# Fitting a helical minibinder to RecR

An arginine stands out from this site on RecR, a recombination protein of Xanthomonas axonopodis pv. citri, placing a positive charge beside a patch of prolines and leucines. The structures and outcomes described here were all computed rather than measured, and real binding may differ.

Target sequence: MSTLLEQLIEAFRVLPGVGQKSAQRMAYHVLEREREGGRRLAAALGSAVEKVGHCVQCRDFTESEICTICASSSRDRQQLCVVESPADRLAIEHATGYRGLYFILQGRLSPLDGIGPRELGLDRLSERLAAGEVTEMIIATNATVEGEATAHYLAQLARQHAVRPSRLAQGMPLGGELEYVDRGTLSHAFGTRSEVL

Starting binder: NNDEGETPEEKRLRMYKIYLNLYEIFADFFKYLGKKYGMDDELYRKFKAVVRKLRKALAEKDYEEFEKLEDEFMKLMEEFFAEAKSR

Structure prediction before any mutation:
């Protein structure tokens, strides 16, 4: 039978990047210096895992059946922006004036982690496109090998449904020197170069 | 062909047809992406072979075999991504 301290240490290990030593340090910190914070953490974890689900339309985290963005009448329902994660959605929402809807893959292709095309909800996306409301799909997957594979699939799926696919421009970092840009970024930027108008 | 409700078997077949379309598109793309990373067509041919087997399994409604072939497709993807990243 494990002690409460041992149970707490093991519980922290469910978090990514948290090994035995880190979990122990977290447990000792909470018990020695942050008991009120520990109570708030426990309450937040309990409530969130119980009540936060996925939006039936975009798969974002939400406490309701449909998230506030998907439910909003002010959003352009003809534009659908596809991202890998809720964090990517937030980045676009905060940095741009985008007024369309989102679809969140909740991951990326990762054969080692058992995340294939089926696990990314691409069947749900296909059904969403077949409904006929979307006229443009903005592909905002990350510029990784996995993200490129996903972007190509998304473009073909969009065309199959008479939806115009577009992709975020991928280019050189501002203020950078060519010799310090990673090889993949430079190769991609060179290959997708634009005419100067 | 009418607007009556979809049976569980009809839904299963429709979903697996969507899955097959996914694999067909990915297989075709891996030829393009392989070229981009300086890879030959060996893995692409393996992807295409698995897609042909997936198509046959679905035509026979052999969902167990289809799922086995999905695992094979995943292994090929793992190999492809590892090779692409090494370049």
């Amino acid at each position: 039978m494990s002690t409460l301290l041992e149970q707490l240490i093991e519980a922290f290990r469910v978090l990514p990047g948290v090994g035995q030593k880190s979990a122990q340090r977290m447990a000792y910190h909470v018990l020695e210096r942050e008991r009120e914070g520990g109570r708030r953490l426990a309450a937040a974890l309990g409530s969130a895992v119980e009540k936060v689900g996925h939006c039936v339309q975009c798969r974002d985290f939400t406490e309701s059946e449909i998230c506030t963005i998907c439910a909003s009448s002010s959003r352009d329902r003809q534009q659908l922006c596809v991202v890998e994660s809720p964090a990517d959605r937030l980045a676009i929402e905060h940095a741009t004036g985008y007024r369309g809807l989102y679809f969140i893959l909740q991951g990326r292709l990762s054969p080692l982690d058992g995340i294939g095309p089926r696990e990314l909800g691409l069947d749900r996306l296909s059904e969403r496109l077949a409904a006929g409301e979307v006229t443009e799909m903005i592909i905002a997957t990350n510029a990784t090998v996995e993200g490129e594979a996903t972007a190509h699939y998304l473009a073909q799926l969009a065309r199959q449904h008479a939806v115009r696919p577009s992709r975020l421009a991928q280019g050189m970092p501002l203020g950078g020197e060519l010799e310090y840009v990673d090889r993949g970024t430079l190769s991609h930027a060179f290959g997708t170069r634009s005419e100067v108008l | 062909n009418n607007d009556e409700g979809e049976t569980p078997e009809e839904k299963r077949l429709r979903m697996y047809k969507i899955y097959l379309n996914l694999y067909e598109i990915f297989a075709d793309f891996f030829k393009y992406l392989g070229k981009k990373y300086g890879m030959d067509d060996e893995l692409y041919r393996k992807f295409k072979a698995v897609v042909r087997k997936l198509r046959k399994a679905l035509a026979e409604k052999d969902y167990e075999e289809f799922e086995k072939l999905e695992d094979e497709f995943m292994k090929l993807m793992e190999e492809f991504f590892a090779e692409a990243k090494s370049r």

The 87-residue binder met RecR through its first and third helices. Below, every residue numbered above 100 is the target's, and the rest are the binder's. Changes were carried forward only when a mutant became the running best.

## 1. Histidine in place of Asn21

Asn21, in helix 1, hydrogen-bonded to Gln160. Set against the starting design, the histidine mutant was predicted to be an equivalent binder. Histidine kept that bond, probably filling the same polar role.

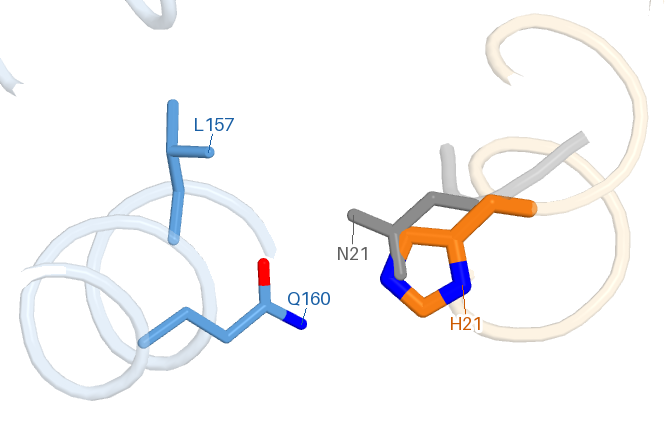
Histidine (orange) in place of Asn21 (gray), with the target's Leu157 and Gln160 (blue). Each close-up shows one of several predicted models, with close polar atoms joined by dashes; only those that persist from model to model count as bonds in the text.

## 2. Glutamate in place of Lys36, tryptophan in place of Phe81

Lys36, in helix 1, formed a salt bridge with Glu148, while Phe81, in helix 3, lay against Leu109, Pro111, Val145 and Glu146. Together the changes weakened predicted affinity. The binder could not be placed reliably, so charge repulsion and crowding by the larger ring are only guesses, and neither change can be blamed alone.

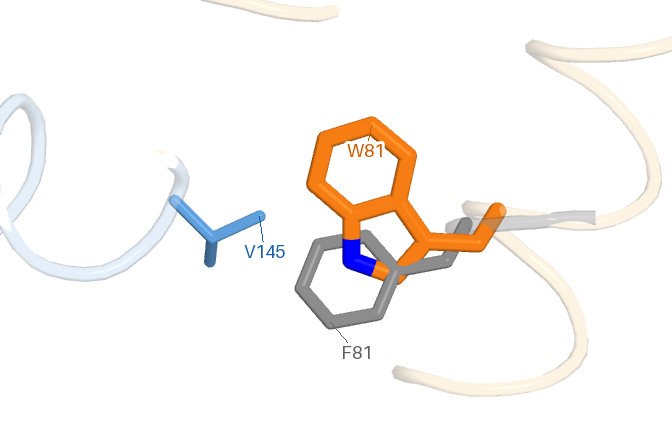
Tryptophan in place of Phe81 near Val145, with the old binder overlaid on the new pose.

## 3. Isoleucine in place of Leu22, alanine in place of Glu78

Leu22, in helix 1, touched Leu122 and Tyr153, and Glu78, in helix 3, rested on Pro111 and Leu112. With both changes, the binder ended up binding far better in the prediction and became the running best. Ile22 added Pro117, which Phe26 gave up, and Ala78 kept both neighbours. The gain may reflect a better-fitting branch, removal of a charge from a nonpolar surface, or both.

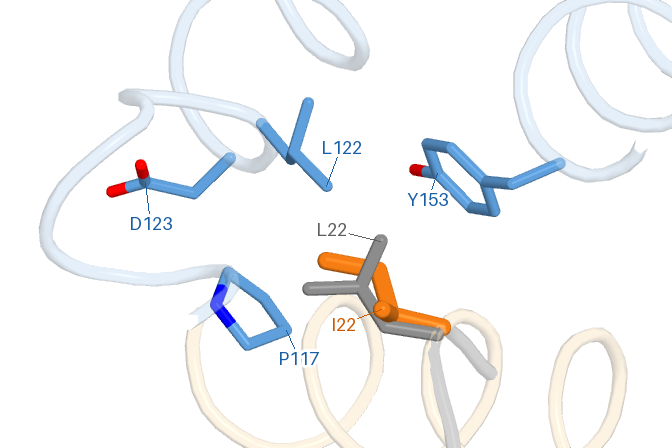
Isoleucine in place of Leu22, with Pro117, Leu122, Asp123 and Tyr153.

## 4. Leucine in place of Met15

Met15, in helix 1, lay across Asp123 and Glu127. Modelling leucine suggested essentially unchanged binding. It only grazed those acids, although new contacts elsewhere, including a hydrogen bond from Tyr16 to Arg118, may have compensated.

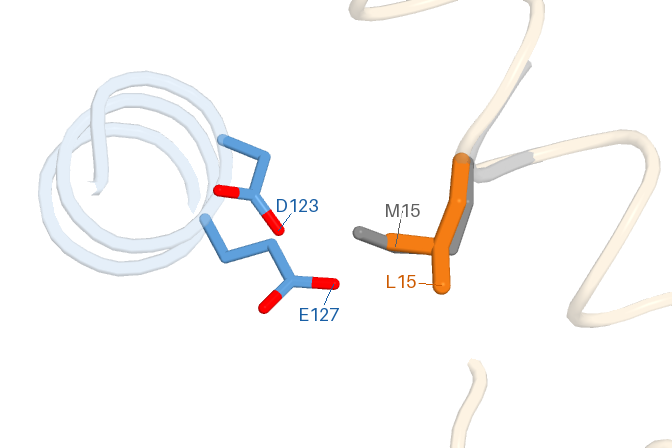
Leucine in place of Met15, with Asp123 and Glu127.

## 5. Tyrosine in place of Asp3

Asp3, in the N-terminal loop, had no lasting contact with RecR. The tyrosine mutant was predicted to be a stronger binder than the running best, and replaced it. Tyr3 merely brushed Ala130, which hardly explains the gain. Removing a negative charge near acidic Glu127 may have helped.

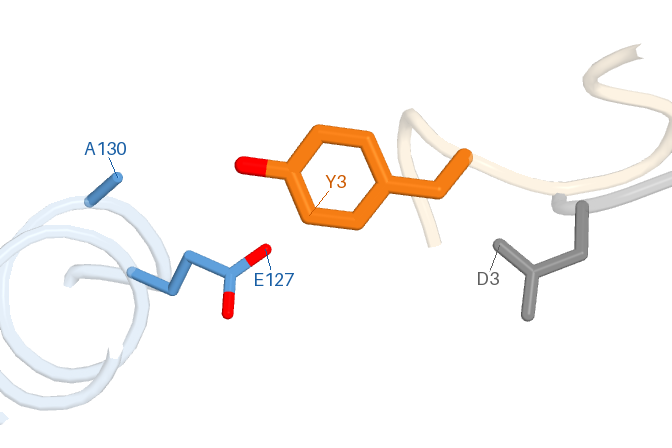
Tyrosine in place of Asp3, with Glu127 and Ala130.

## 6. Leucine in place of Phe26

Phe26, in helix 1, sat among Leu109, Leu122, Ala149 and Tyr153. The change lowered computed affinity. Leucine reached only Leu109 and Ala149, suggesting that the larger ring was needed to span this hydrophobic patch.

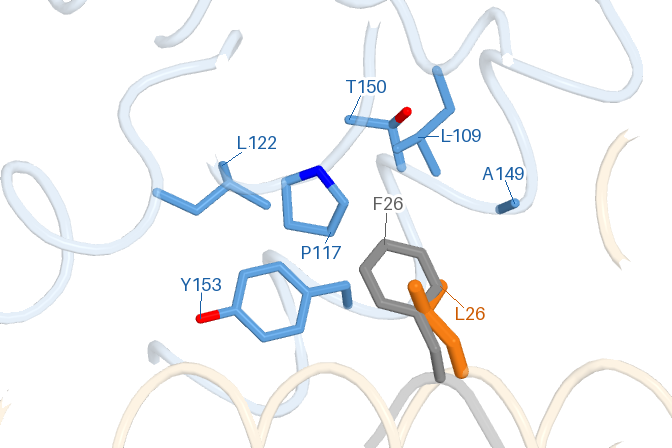
Leucine in place of Phe26, with Leu109, Pro117, Leu122, Ala149 and Tyr153.

## 7. Aspartate in place of Tyr19

Tyr19, in helix 1, leaned against Arg118 and Asp123 and hydrogen-bonded to both. With aspartate, predicted binding ended up far worse. Asp19 made a salt bridge to Arg118, but Ile18 lost Asp123 and Phe26 lost Leu122. The ion pair apparently could not replace the ring's broad contact, and Asp123 may have repelled the new acid.

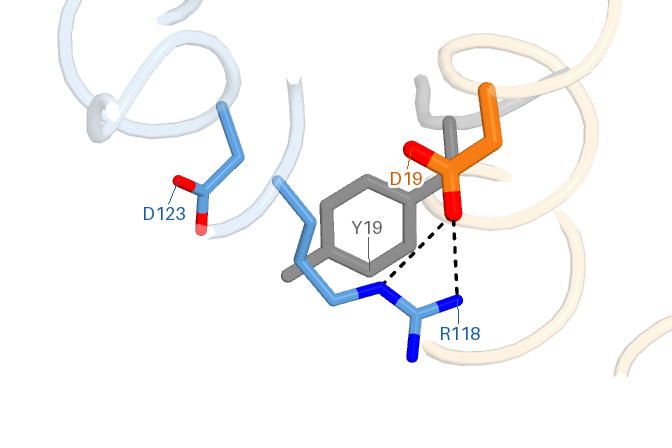
Aspartate in place of Tyr19, with Arg118 and Asp123.

## 8. Valine in place of Phe29

Phe29, in helix 1, contacted Glu148, Ala149 and His152. Modelling valine suggested far better binding, making this the running best. Val29 exchanged Glu148 for Tyr153, Ile25 gained Leu157 and Gln160, and Tyr32 reached His152, though Phe26 left Ala149 and Tyr37 left Val145. The smaller side chain probably let helix 1 settle more snugly against the target helix.

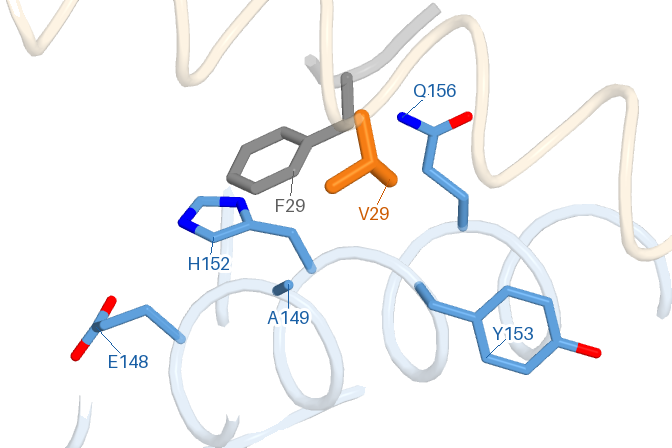
Valine in place of Phe29, with Glu148, Ala149, His152, Tyr153 and Gln156.

## 9. Tryptophan in place of Asn1, glutamine in place of Ile18

Asn1, at the tip of the loop, touched Ala130, and Ile18, in helix 1, lay against Asp123 and Glu127. The pair weakened predicted affinity. Trp1 found no stable partner, Gln18 only skimmed the acids, and the salt bridge from Arg14 to Glu127 disappeared, as did Tyr19's hydrogen bond to Asp123. Loosening along this stretch could explain the result, but neither change was tested alone.

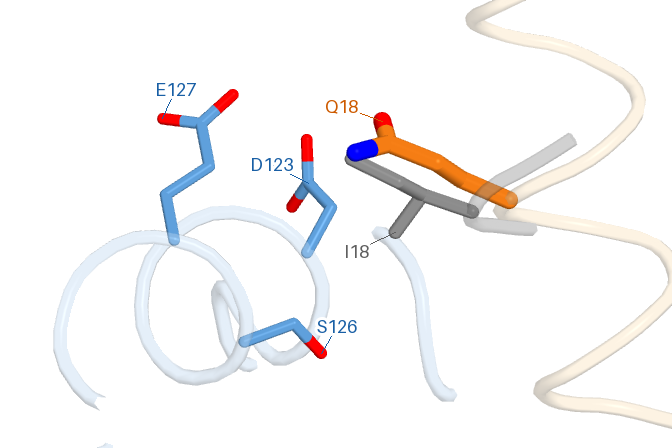
Glutamine in place of Ile18, with Asp123, Ser126 and Glu127.

## 10. Arginine in place of Tyr19

In the running best, Tyr19 rested on Arg118 and Asp123, hydrogen-bonding to the latter. The arginine mutant was computed to be an equivalent binder. Arg19 lay against Arg118 despite their like charges. Flat guanidinium groups can stack, so it may have stood in for the ring.

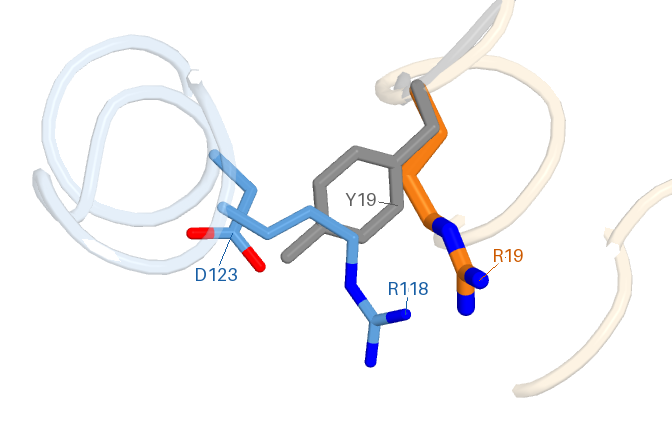
Arginine in place of Tyr19, with Arg118 and Asp123.

## 11. Lysine in place of Tyr19

This change removed the same tyrosine from Arg118 and Asp123. It sharply weakened predicted affinity. The binder took a different pose, with Lys19 hydrogen-bonded to the backbone of Pro111 and Leu112. Since arginine was tolerated and aspartate and lysine were not, a flat group with enough reach seemed to matter more than charge.

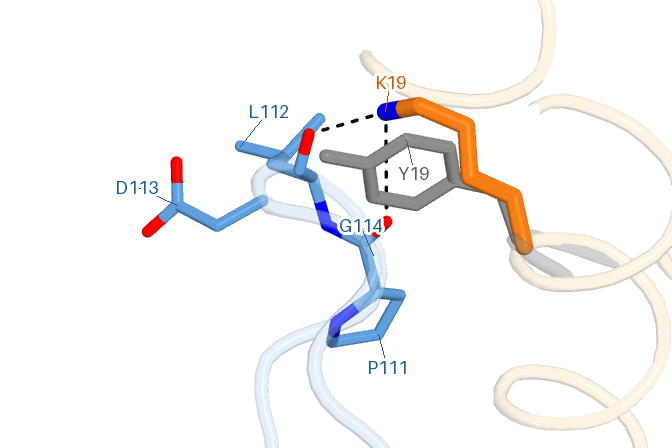
Lysine in place of Tyr19 near Pro111, Leu112, Asp113 and Gly114, with the old binder overlaid on the new pose.

## 12. Phenylalanine in place of Asn1

Asn1 touched Ala130 at the edge of the site. With phenylalanine, the binder was expected to bind about as well as before. The ring lay on Glu127 instead, apparently trading one peripheral contact for another.

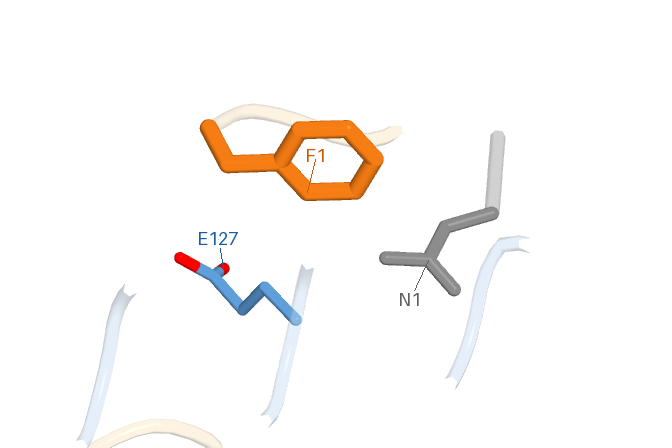
Phenylalanine in place of Asn1 near Glu127, with the old binder overlaid on the new pose.

## 13. Asparagine in place of Tyr3

The loop's Tyr3 now just grazed Glu127. Modelling asparagine suggested much the same binding. Asn3 held no consistent contact, supporting the idea that the earlier gain came from losing aspartate more than from adding a ring.

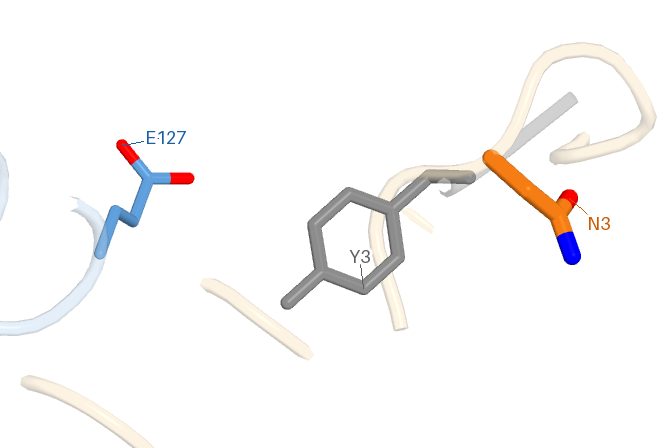
Asparagine in place of Tyr3, with Glu127.

## 14. Glutamate in place of Asn21

Asn21 still hydrogen-bonded to Gln160. Set against the running best, the glutamate mutant was a comparable binder in the prediction. Glu21 had no regular partner, so the bond was either dispensable or offset by gains such as a salt bridge from Lys36 to Glu148.

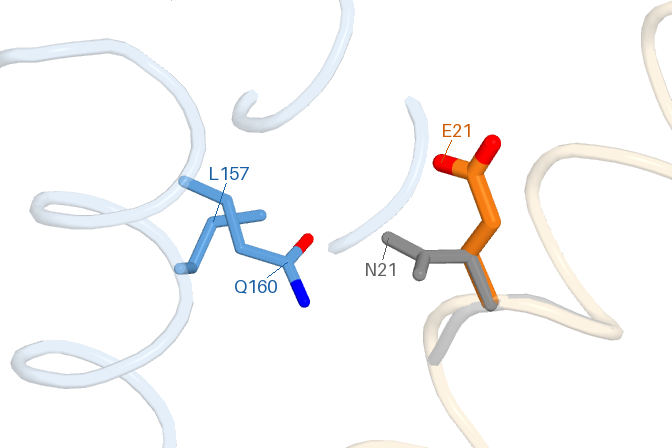
Glutamate in place of Asn21, with Leu157 and Gln160.

## 15. Tyrosine in place of Met15

Met15 now rested on Asp123 alone. The change left predicted affinity about where it was. Tyr15 covered Asp123 and Glu127 and hydrogen-bonded to the latter, but such a bond may gain little over those the acid already makes with water.

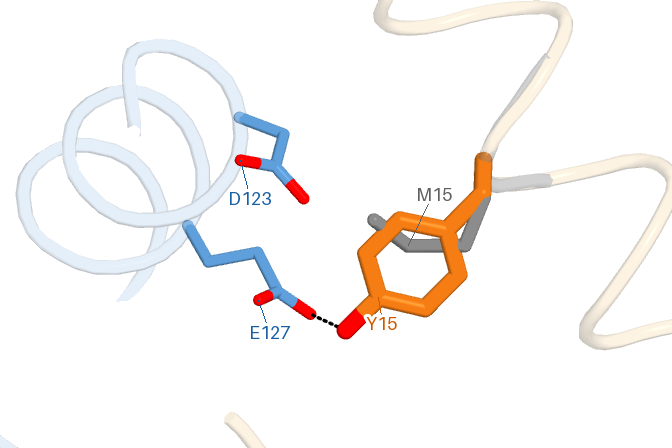
Tyrosine in place of Met15, with Asp123 and Glu127.

## 16. Tyrosine in place of Leu33

Leu33, in helix 1, touched Ala149. With tyrosine, computed binding ended up about as good as before. The pose changed, bringing Tyr33 against Thr144, Val145, Glu148 and Leu174. The extra bulk seemed to be accommodated by repositioning, with no net benefit.

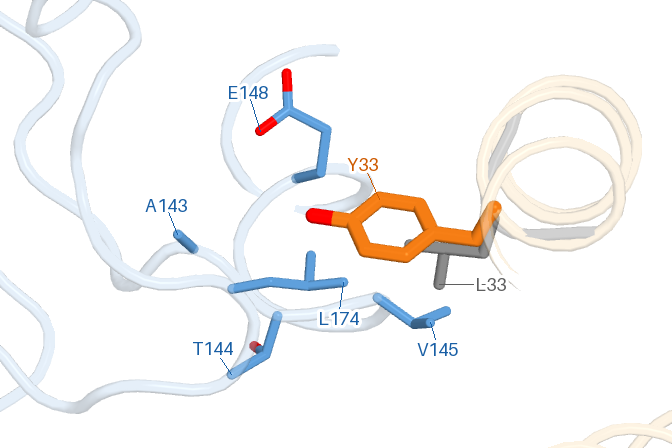
Tyrosine in place of Leu33 near Thr144, Val145, Glu148 and Leu174, with the old binder overlaid on the new pose.

## 17. Glutamine in place of Glu70

Glu70, in helix 3, formed a salt bridge with Arg118. Modelling glutamine suggested far poorer binding. Gln70 kept no dependable contact, and the binder sat differently. Because glutamine has nearly the same shape without the charge, the ion pair probably anchored the pose.

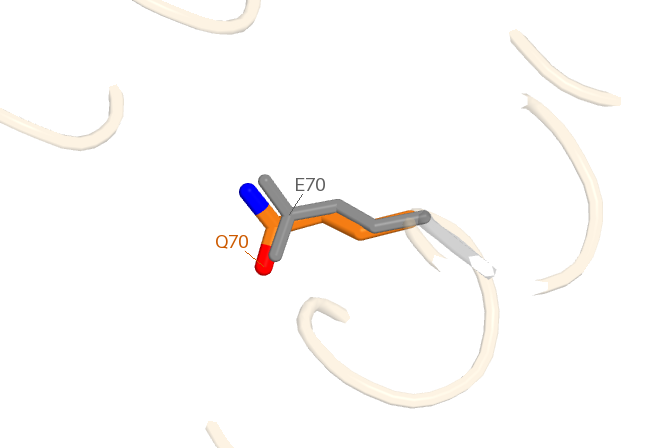
Glutamine in place of Glu70, with the old binder overlaid on the new pose.

## 18. Tryptophan in place of Ala78

Ala78 sat against Pro111 and Leu112. The tryptophan mutant was predicted to bind on a par with the running best. The much larger side chain touched the same residues, suggesting an open position with room for bulk but no use for it.

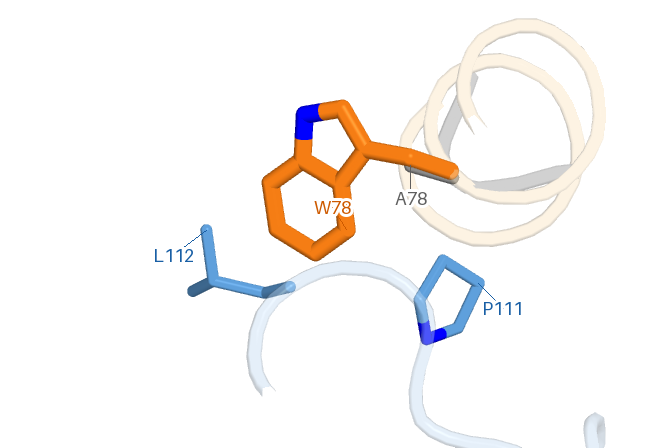
Tryptophan in place of Ala78, with Pro111 and Leu112.

## 19. Aspartate in place of Asn1

The terminal Asn1 lay against Ala130. With aspartate, predicted affinity stayed about the same. Asp1 made only glancing contact with Glu127, and a mobile chain end can probably keep like charges apart.

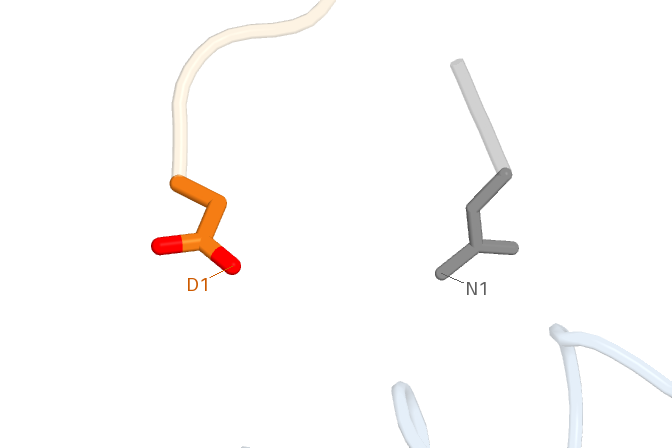
Aspartate in place of Asn1, with the old binder overlaid on the new pose.

## The best design and what RecR wants

Mutant 8 was the best overall, with a confidently modelled interface and far better predicted binding than the start. It carried tyrosine in place of Asp3, isoleucine in place of Leu22, valine in place of Phe29 and alanine in place of Glu78.

Final binder: NNYEGETPEEKRLRMYKIYLNIYEIFADVFKYLGKKYGMDDELYRKFKAVVRKLRKALAEKDYEEFEKLEDEFMKLMAEFFAEAKSR

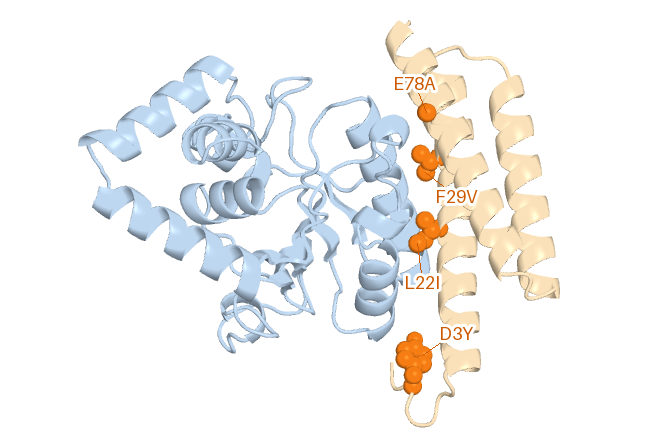
The final complex, with the target pale blue, the binder pale orange and side chains that differ from the start as orange spheres.

The predictions favored a hydrophobic face on helix 1 with each side chain sized to its site: Ile22 and a full ring at 26 over Pro117, Leu122 and Tyr153, and a compact valine at 29 against Ala149 and His152. Ile25 extended that face, while Met74, Met77 and Phe81 gathered around Pro111, though none of these was changed alone. At 78, small and large nonpolar residues served equally.

Around Arg118, they favored a negative charge at 70 and a long, flat-ended side chain, tyrosine or arginine, at 19. Positions 1, 15, 21 and 33 tolerated the single changes tried. The choices to avoid were aspartate at 3, aspartate or lysine at 19, leucine at 26, a bulky ring at 29 and a neutral amide at 70.